# Replacements in a nanobody against a GCN5 family acetyltransferase

The starting design is a nanobody (VHH) modelled against a GCN5 family N-acetyltransferase from Actinomycetota. All structures and effects on binding described here come from computation, with nothing measured experimentally.

Target: MFDSAVAWLTAQGRTGQWGSEPFSTDPARVARVEEWAAAGGMRIAEVDGEPAGCLVVGPAMPYVTPAPEPEVYVRVLVVDRRFPGRGIGAALLERARAEAAEQGISLVRVDCYAGDDGRLVKYYESQGFTRTEPFTVGEWPGQLLEMRL

Starting nanobody: QVQLVESGGGSVQAGGSLRLSCAASGSISSFFLVGWFRQAPGKEREGVAALVTSTRKTYYANSVKGRFTVSLDNAKNTVYLQMNSLKPEDTALYYCAALLHPGTYLDSSSEMDYWGQGTQVTVSA

Here is the predicted structure of the unmutated complex.
């Protein structure tokens, strides 16, 4: 699972800047996936046996307003560029919604980069999330969103 | 404005040691992880070491395990790379980089969010 997830993340990766080395040779990529998996909150979507998307749920990011109630927090949602238009993001978010329902939790939250004309914010709105508050970390513009079940 | 500034590079004989510093203008504890990368002439940039800021867990490329140590000093807002038993093949431009968010939403890029300008390390045989 670890090596598969990291191999998939590497295949997402940029060309030209990092090269195409195997996962085990890039400490930052190893750190990323291992920390995602450490909390037991990582979910993988597959297309024809290949990893195609990743959802990580867990504690809210330290820079967002704490929730006033129990929540499911979406820390990571990544979809492989090789599988556009396949509804992978929606399926992973439905998994998060279903997990909240199974636990009797009414709140699902996510944050995202708010730049690029709000492209990601609009995506989450299309999935049933509502904006709650904008924020910044340095010059990084962010938007917190929530969904009530 | 987040800025990462490396220092501590220089020339050293094989077997020697150097300590690189990466000073951040913003709170370094706000980043998810900090990494060190290097690029030798004619080669692609490669990851050297990484530190997860919240847990202090560290990760190393096989080529530097046992020789290099990454650490974080929150009070000084600085990440260090201690390089021991240096070899000529460690000669490169070394970069500090930071990742703010643990995952790229719909954008599947895995690049770091902030990069320093680099500091040169030269190891003579």
């Amino acid at each position: 699972m670890f090596d598969s997830a990291v191999a998939w993340l590497t295949a997402q990766g940029r060309t030209g800047q990092w090269g195409s080395e195997p996962f085990s040779t890039d400490p930052a990529r190893v750190a990323r996936v291992e920390e995602w998996a450490a909390a037991g909150g990582m979910r993988i979507a597959e297309v024809d046996g290949e990893p195609a998307g990743c959802l990580v749920v867990g504690p809210a990011m330290p820079y967002v307003t704490p929730a006033p109630e129990p929540e499911v927090y979406v820390r990571v949602l990544v979809v492989d560029r090789r599988f556009p238009g396949r509804g992978i993001g929606a399926a992973l978010l439905e998994r998060a919604r279903a997990e909240a329902a199974e636990q009797g939790i009414s709140l699902v939250r996510v944050d995202c980069y708010a730049g690029d004309d709000g492209r990601l914010v609009k995506y989450y709105e299309s999935q049933g999330f509502t904006r709650t508050e904008p924020f910044t970390v340095g010059e990084w513009p962010g938007q917190l969103l929530e969904m009530r079940l | 404005q987040v800025q990462l500034v490396e220092s501590g590079g220089g020339s050293v004989q094989a077997g020697g040691s150097l300590r690189l510093s990466c000073a951040a203008s913003g709170s370094i504890s706000s980043f998810f992880l900090v990494g060190w990368f290097r690029q030798a002439p004619g080669k692609e940039r490669e990851g050297v070491a990484a530190l997860v800021t919240s847990t202090r867990k560290t990760y190393y490329a096989n080529s530097v395990k046992g020789r290099f140590t990454v650490s974080l000093d929150n009070a000084k807002n600085t990440v260090y790379l201690q390089m021991n038993s240096l070899k000529p093949e460690d000669t490169a431009l070394y970069y500090c980089a930071a990742l703010l968010h643990p995952g790229t939403y719909l954008d599947s890029s895995s690049e770091m969010d902030y990069w320093g300008q680099g500091t040169q390390v030269t190891v003579s045989a």

Numbering runs sequentially along each chain and follows no antibody scheme. The binder's CDR1 and CDR2 rest on a target helix that begins at Pro27 and displays small side chains beside charged Arg32, Glu34 and Glu35. CDR3 reaches a more hydrophobic area around target Trp36, Met61, Val76 and Trp140.

## 1. Tryptophan in place of His101

Binder His101, in CDR3, lies against target Trp140. The replacement is predicted to weaken binding, so the starting design remains the current lead. The tryptophan meets target Pro62 and Tyr63 instead, and the binder shifts, trading several other contacts. The larger ring probably cannot fit where histidine sits.

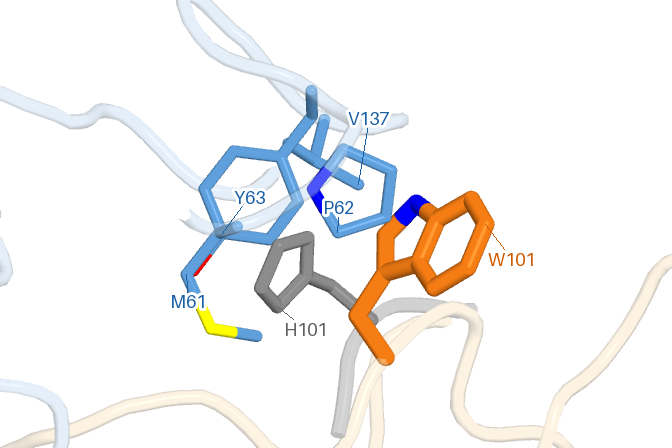
Tryptophan (orange) in place of His101 (gray, from the old binder overlaid on the new pose), with target Met61, Pro62, Tyr63 and Val137 (blue). The close-ups each come from a single predicted structure, whose polar contacts are dashed; some don't hold up in repeat predictions, and the text doesn't count them.

## 2. Lysine in place of Tyr59, serine in place of Asp107

In CDR2, Tyr59 covers target Pro27, Val30 and Ala31 and hydrogen-bonds to Glu34. In CDR3, Asp107 forms a salt bridge with target Arg81.

Together the replacements are predicted to strengthen binding, and both are carried forward. Lys59 keeps the helix packing and forms a salt bridge with target Glu34, while Ser107 only grazes target Gln17. Binder Leu33 also settles onto the helix. The new charge pair is a plausible cause, though neither replacement is tested alone.

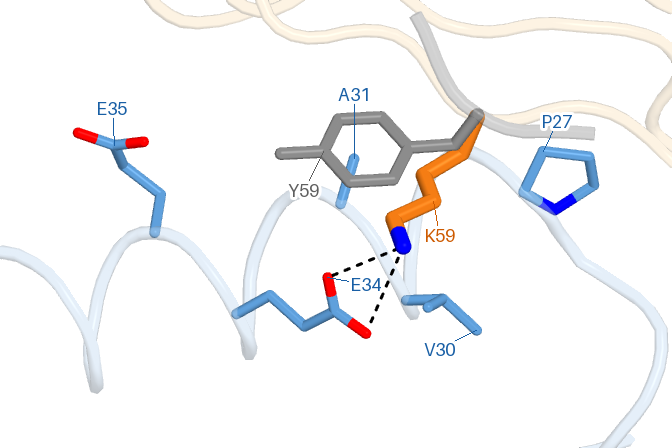
Lysine in place of Tyr59, with target Pro27, Val30, Ala31, Glu34 and Glu35.

## 3. Methionine in place of Val52

Val52 of CDR2 sits on target Ala31 and Glu35. Methionine is predicted to destabilize the complex and is dropped. It touches the same residues, but binder Leu33 loses part of its helix packing and binder Pro102 loses its backbone hydrogen bond to target Trp36. The longer side chain may nudge the binder away.

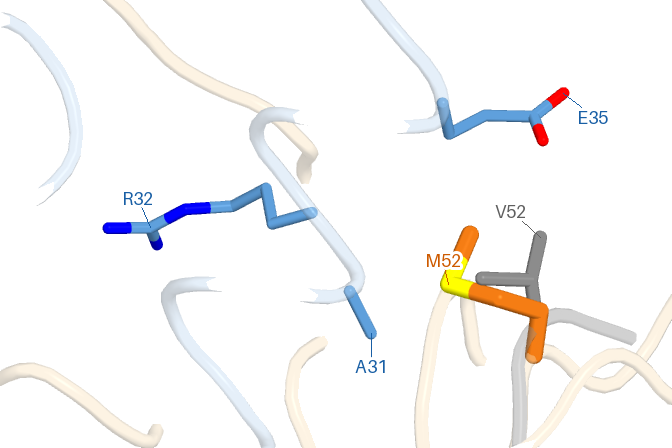
Methionine in place of Val52, with target Ala31, Arg32 and Glu35.

## 4. Tryptophan in place of His101, in the current lead

Binder His101 now hydrogen-bonds to the backbone of target Asp111 as well as touching Trp140. This variant is predicted to weaken binding greatly, and histidine stays. No reliable bound arrangement emerges, so new contacts cannot be assigned. Tryptophan is likely too bulky to reproduce histidine's hydrogen-bond geometry.

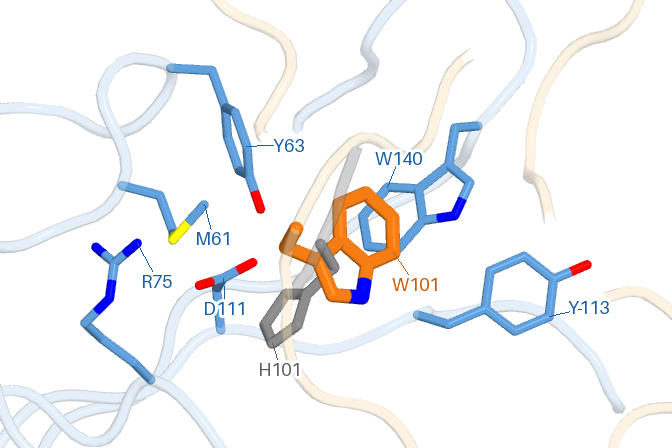
Tryptophan in place of His101, overlaid on the earlier pose, with target Met61, Tyr63, Arg75, Asp111, Tyr113 and Trp140.

## 5. Threonine in place of Ser109

Ser109 of CDR3 has no lasting contact with the target. Predicted binding is essentially unchanged, and serine is retained. The threonine brushes target Gln17. Elsewhere, binder Gly103 gains a backbone hydrogen bond to target Leu77 and binder Leu106 meets target Tyr123, but binder Glu111 loses its salt bridge to target Arg32. These shifts may cancel.

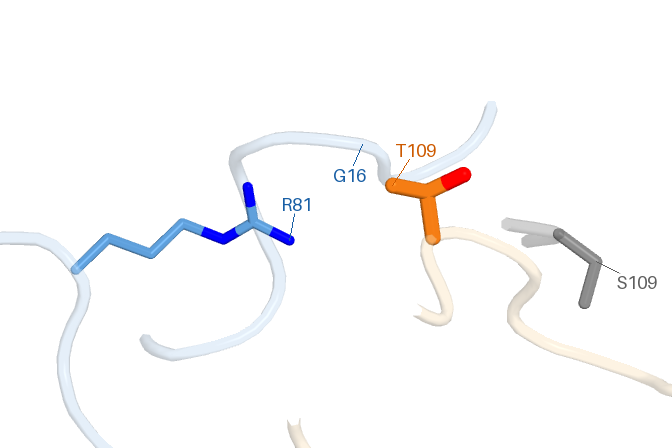
Threonine in place of Ser109, with the old binder overlaid on the new pose beside target Gly16 and Arg81.

## 6. Glutamine in place of Phe32, tyrosine in place of Pro102

Phe32 of CDR1 rests on target Arg32 and Glu35. Pro102 of CDR3 contacts target Met61, Arg75 and Val76, and its backbone hydrogen-bonds to Trp36.

The pair is predicted to destabilize the complex, and neither is kept. Gln32 leaves the helix for target Met61. Tyr102 touches target Arg32, Trp36, Met61 and Val76 but lacks the hydrogen bond, and binder Leu33 loses some packing. Removing either the aromatic ring or proline's backbone restraint could be responsible.

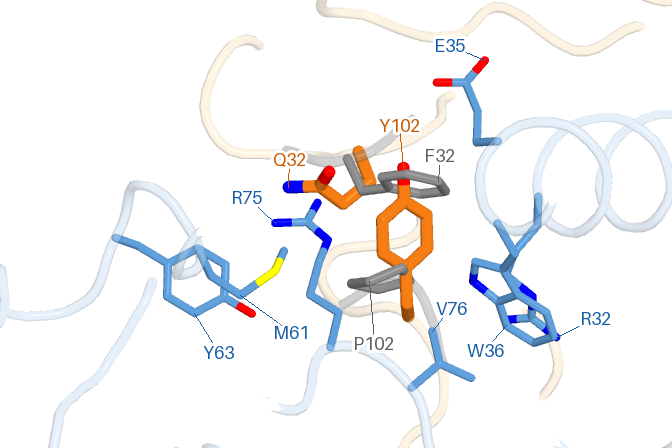
Tyrosine in place of Pro102 and glutamine in place of Phe32, with target residues including Arg32, Glu35, Trp36, Met61 and Val76.

## 7. Tryptophan in place of His101, valine in place of Glu111

Binder His101 engages target Asp111 and Trp140. Glu111, also in CDR3, lies against target Trp18 and forms salt bridges with Arg29 and Arg32.

This variant is predicted to weaken binding severely and is set aside. It cannot be placed on the target with confidence. Tryptophan alone already does comparable damage, so the effect of the valine remains unknown.

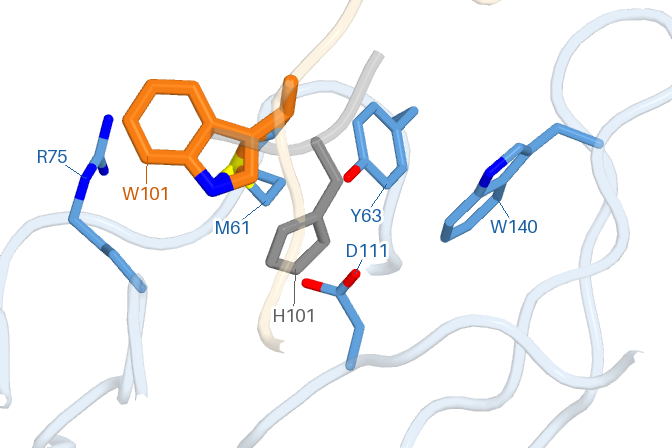
Tryptophan in place of His101, with target Met61, Tyr63, Arg75, Asp111 and Trp140.

## 8. Proline in place of Leu33

Leu33 of CDR1 contacts target Ala28, Ala31 and Arg32. Proline is predicted to destabilize the complex greatly, so leucine stays. With no dependable pose, the reason is conjecture: proline removes a backbone NH and restricts the chain, which may distort CDR1 while also giving up leucine's packing.

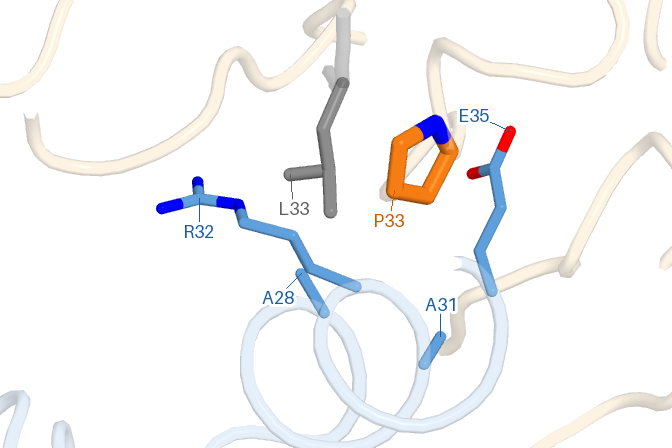
Proline in place of Leu33, with target Ala28, Ala31, Arg32 and Glu35.

## 9. Valine in place of Leu100

Leu100 of CDR3 nestles among target Tyr63, Val137 and Trp140. Valine is predicted to strengthen binding and joins the current lead. It keeps the same partners. Binder Gln1 and Val2 regain backbone hydrogen bonds to target Glu139 seen in the starting design, and binder Phe31 reaches target Val137, although binder Leu33 loses target Ala31. A shorter hydrophobic side chain may let this edge of the binder approach more closely.

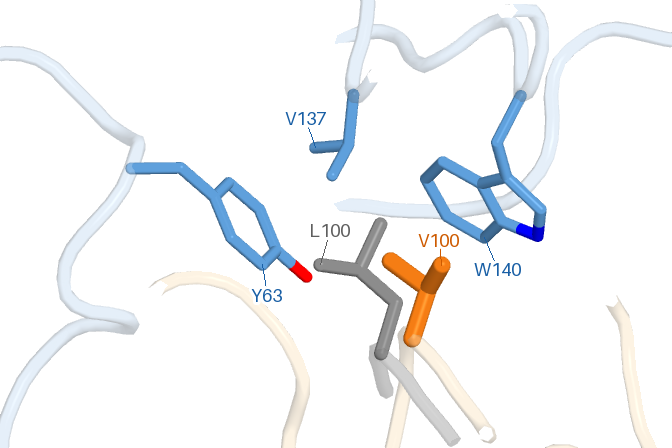
Valine in place of Leu100, with target Tyr63, Val137 and Trp140.

## 10. Aspartate in place of Tyr105

Tyr105 of CDR3 leans on target Val78. The complex is predicted to be about as stable as before, and the current lead stands. Aspartate skims target Leu77, Val78 and Leu120. Binder Glu111 loses both a salt bridge to target Arg29 and an unfavorable approach to target Asp26, which may offset each other. The tyrosine ring appears dispensable.

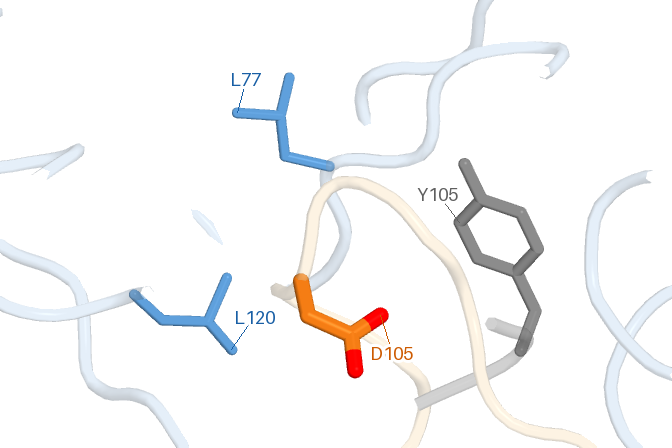
Aspartate in place of Tyr105, with the old binder overlaid on the new pose beside target Leu77 and Leu120.

## 11. Aspartate in place of Ser110

Ser110 of CDR3 has no consistent target partner. The replacement leaves predicted binding about level and is not adopted. Aspartate only grazes target Arg29, probably too loosely to make a useful charge pair. Binder Tyr105 and Leu106 gain some packing, while binder Glu111 again parts from target Asp26 and Arg29.

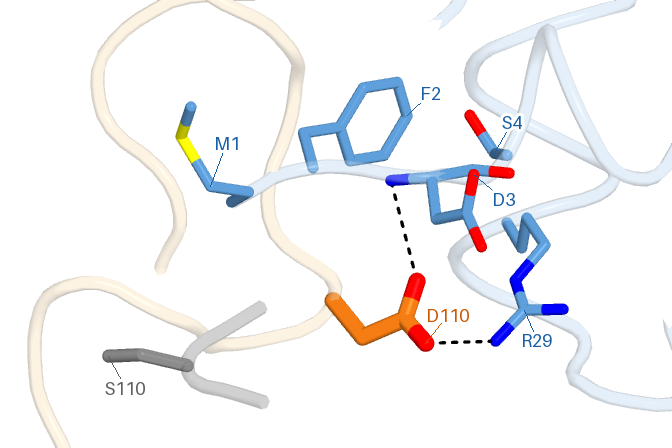
Aspartate in place of Ser110, with the old binder overlaid on the new pose beside target Met1 to Ser4 and Arg29.

## 12. Tyrosine in place of Phe32

The ring of binder Phe32 lies across target Arg32 and Glu35. Tyrosine is predicted to stabilize the complex, and this variant becomes the current lead. The ring keeps its packing and a hydrogen bond to target Glu35 appears. The gain likely comes from giving that carboxylate a hydroxyl partner without disturbing the existing fit.

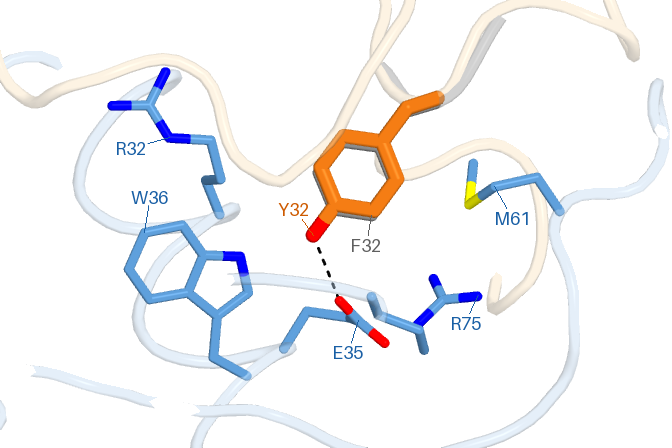
Tyrosine in place of Phe32, with target Arg32, Glu35, Trp36, Met61 and Arg75.

## 13. Glutamate in place of Leu106

Leu106 of CDR3 now makes only glancing contact with target Arg29. Predicted binding hardly moves, so leucine remains. Glutamate finds no steady partner, suggesting that this position is peripheral. Binder Tyr105 gains a backbone hydrogen bond to target Leu77 as binder Gln1 loses its bond to target Glu139.

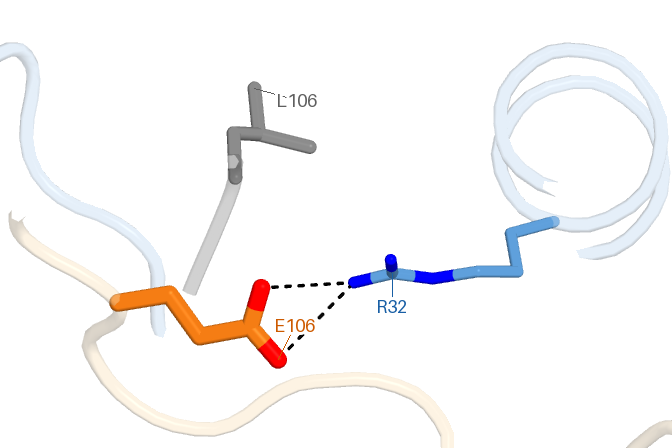
Glutamate in place of Leu106, with the old binder overlaid on the new pose beside target Arg32.

## 14. Arginine in place of Ala50

Ala50 of CDR2 faces target Pro27 and Ala28 at the start of the helix. Arginine is predicted to weaken binding sharply and is discarded. The variant yields no trustworthy placement. A space suited to a methyl group probably cannot hold a long, charged side chain.

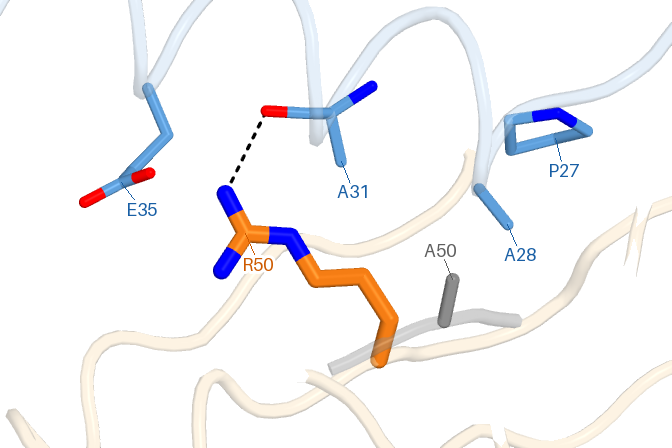
Arginine in place of Ala50, with target Pro27, Ala28, Ala31 and Glu35.

## 15. Isoleucine in place of Leu99

Leu99 of CDR3 presses against target Arg32. Its isomer is predicted to destabilize the complex and is not kept. Isoleucine still touches that arginine, but binder Gln1 and Val2 lose their hydrogen bonds to target Glu139. Branching nearer the backbone may alter how CDR3 sits, though the local contacts do not explain the loss.

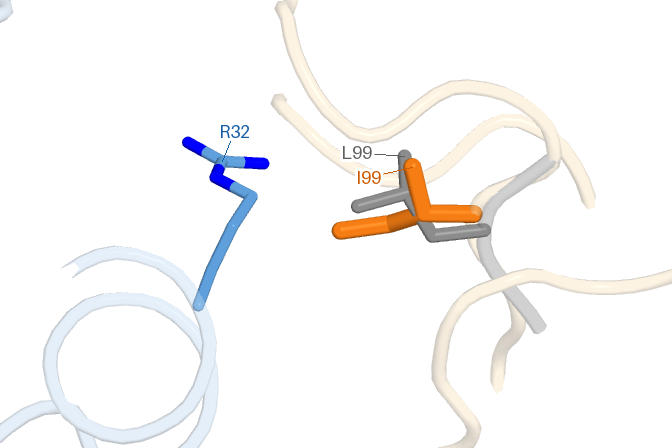
Isoleucine in place of Leu99, with target Arg32.

## The resulting design

The best design is variant 12, with tyrosine in place of Phe32, lysine in place of Tyr59, valine in place of Leu100 and serine in place of Asp107. It is predicted to bind far more strongly than the starting design, and its interface is modelled with confidence.

Final nanobody: QVQLVESGGGSVQAGGSLRLSCAASGSISSFYLVGWFRQAPGKEREGVAALVTSTRKTKYANSVKGRFTVSLDNAKNTVYLQMNSLKPEDTALYYCAALVHPGTYLSSSSEMDYWGQGTQVTVSA

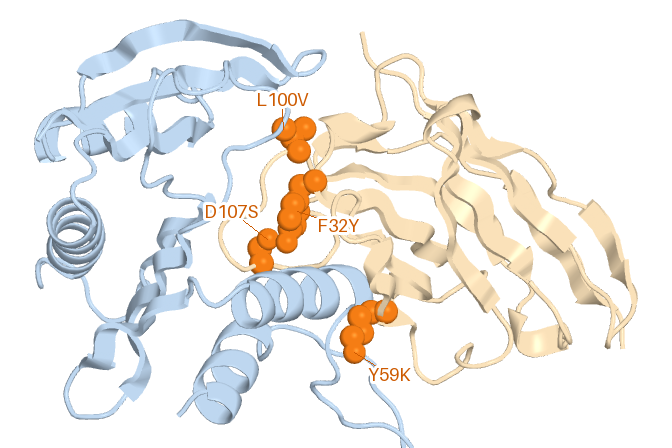
The whole final complex, with the target pale blue, the binder pale orange and side chains that differ from the start as orange spheres.

## What this target wants from a binder

Along the target helix, the predictions favor close packing combined with partners for its acidic residues. Binder position 32 suits an aromatic ring that can hydrogen-bond to target Glu35. Lysine at binder position 59 pairs with target Glu34, although its predicted benefit is seen only together with Ser107. Compact Ala50 and Val52, with Leu33 and Leu99, complete this face of the binder.

Near target Tyr63, Val137 and Trp140, the predictions favor a short hydrophobic residue at binder position 100 and histidine at 101, which bonds to the backbone of target Asp111. Binder Pro102 appears worth keeping for its backbone bond to target Trp36, though it is never replaced alone. The binder's N-terminus and Tyr114 add hydrogen bonds around target Glu139.

The predictions argue against the bulkier residues tried at binder positions 50, 52 and 101, proline at 33 and isoleucine at 99. The replacements tried at 105, 106, 109 and 110 make little difference. Modest adjustments to established contacts fare best.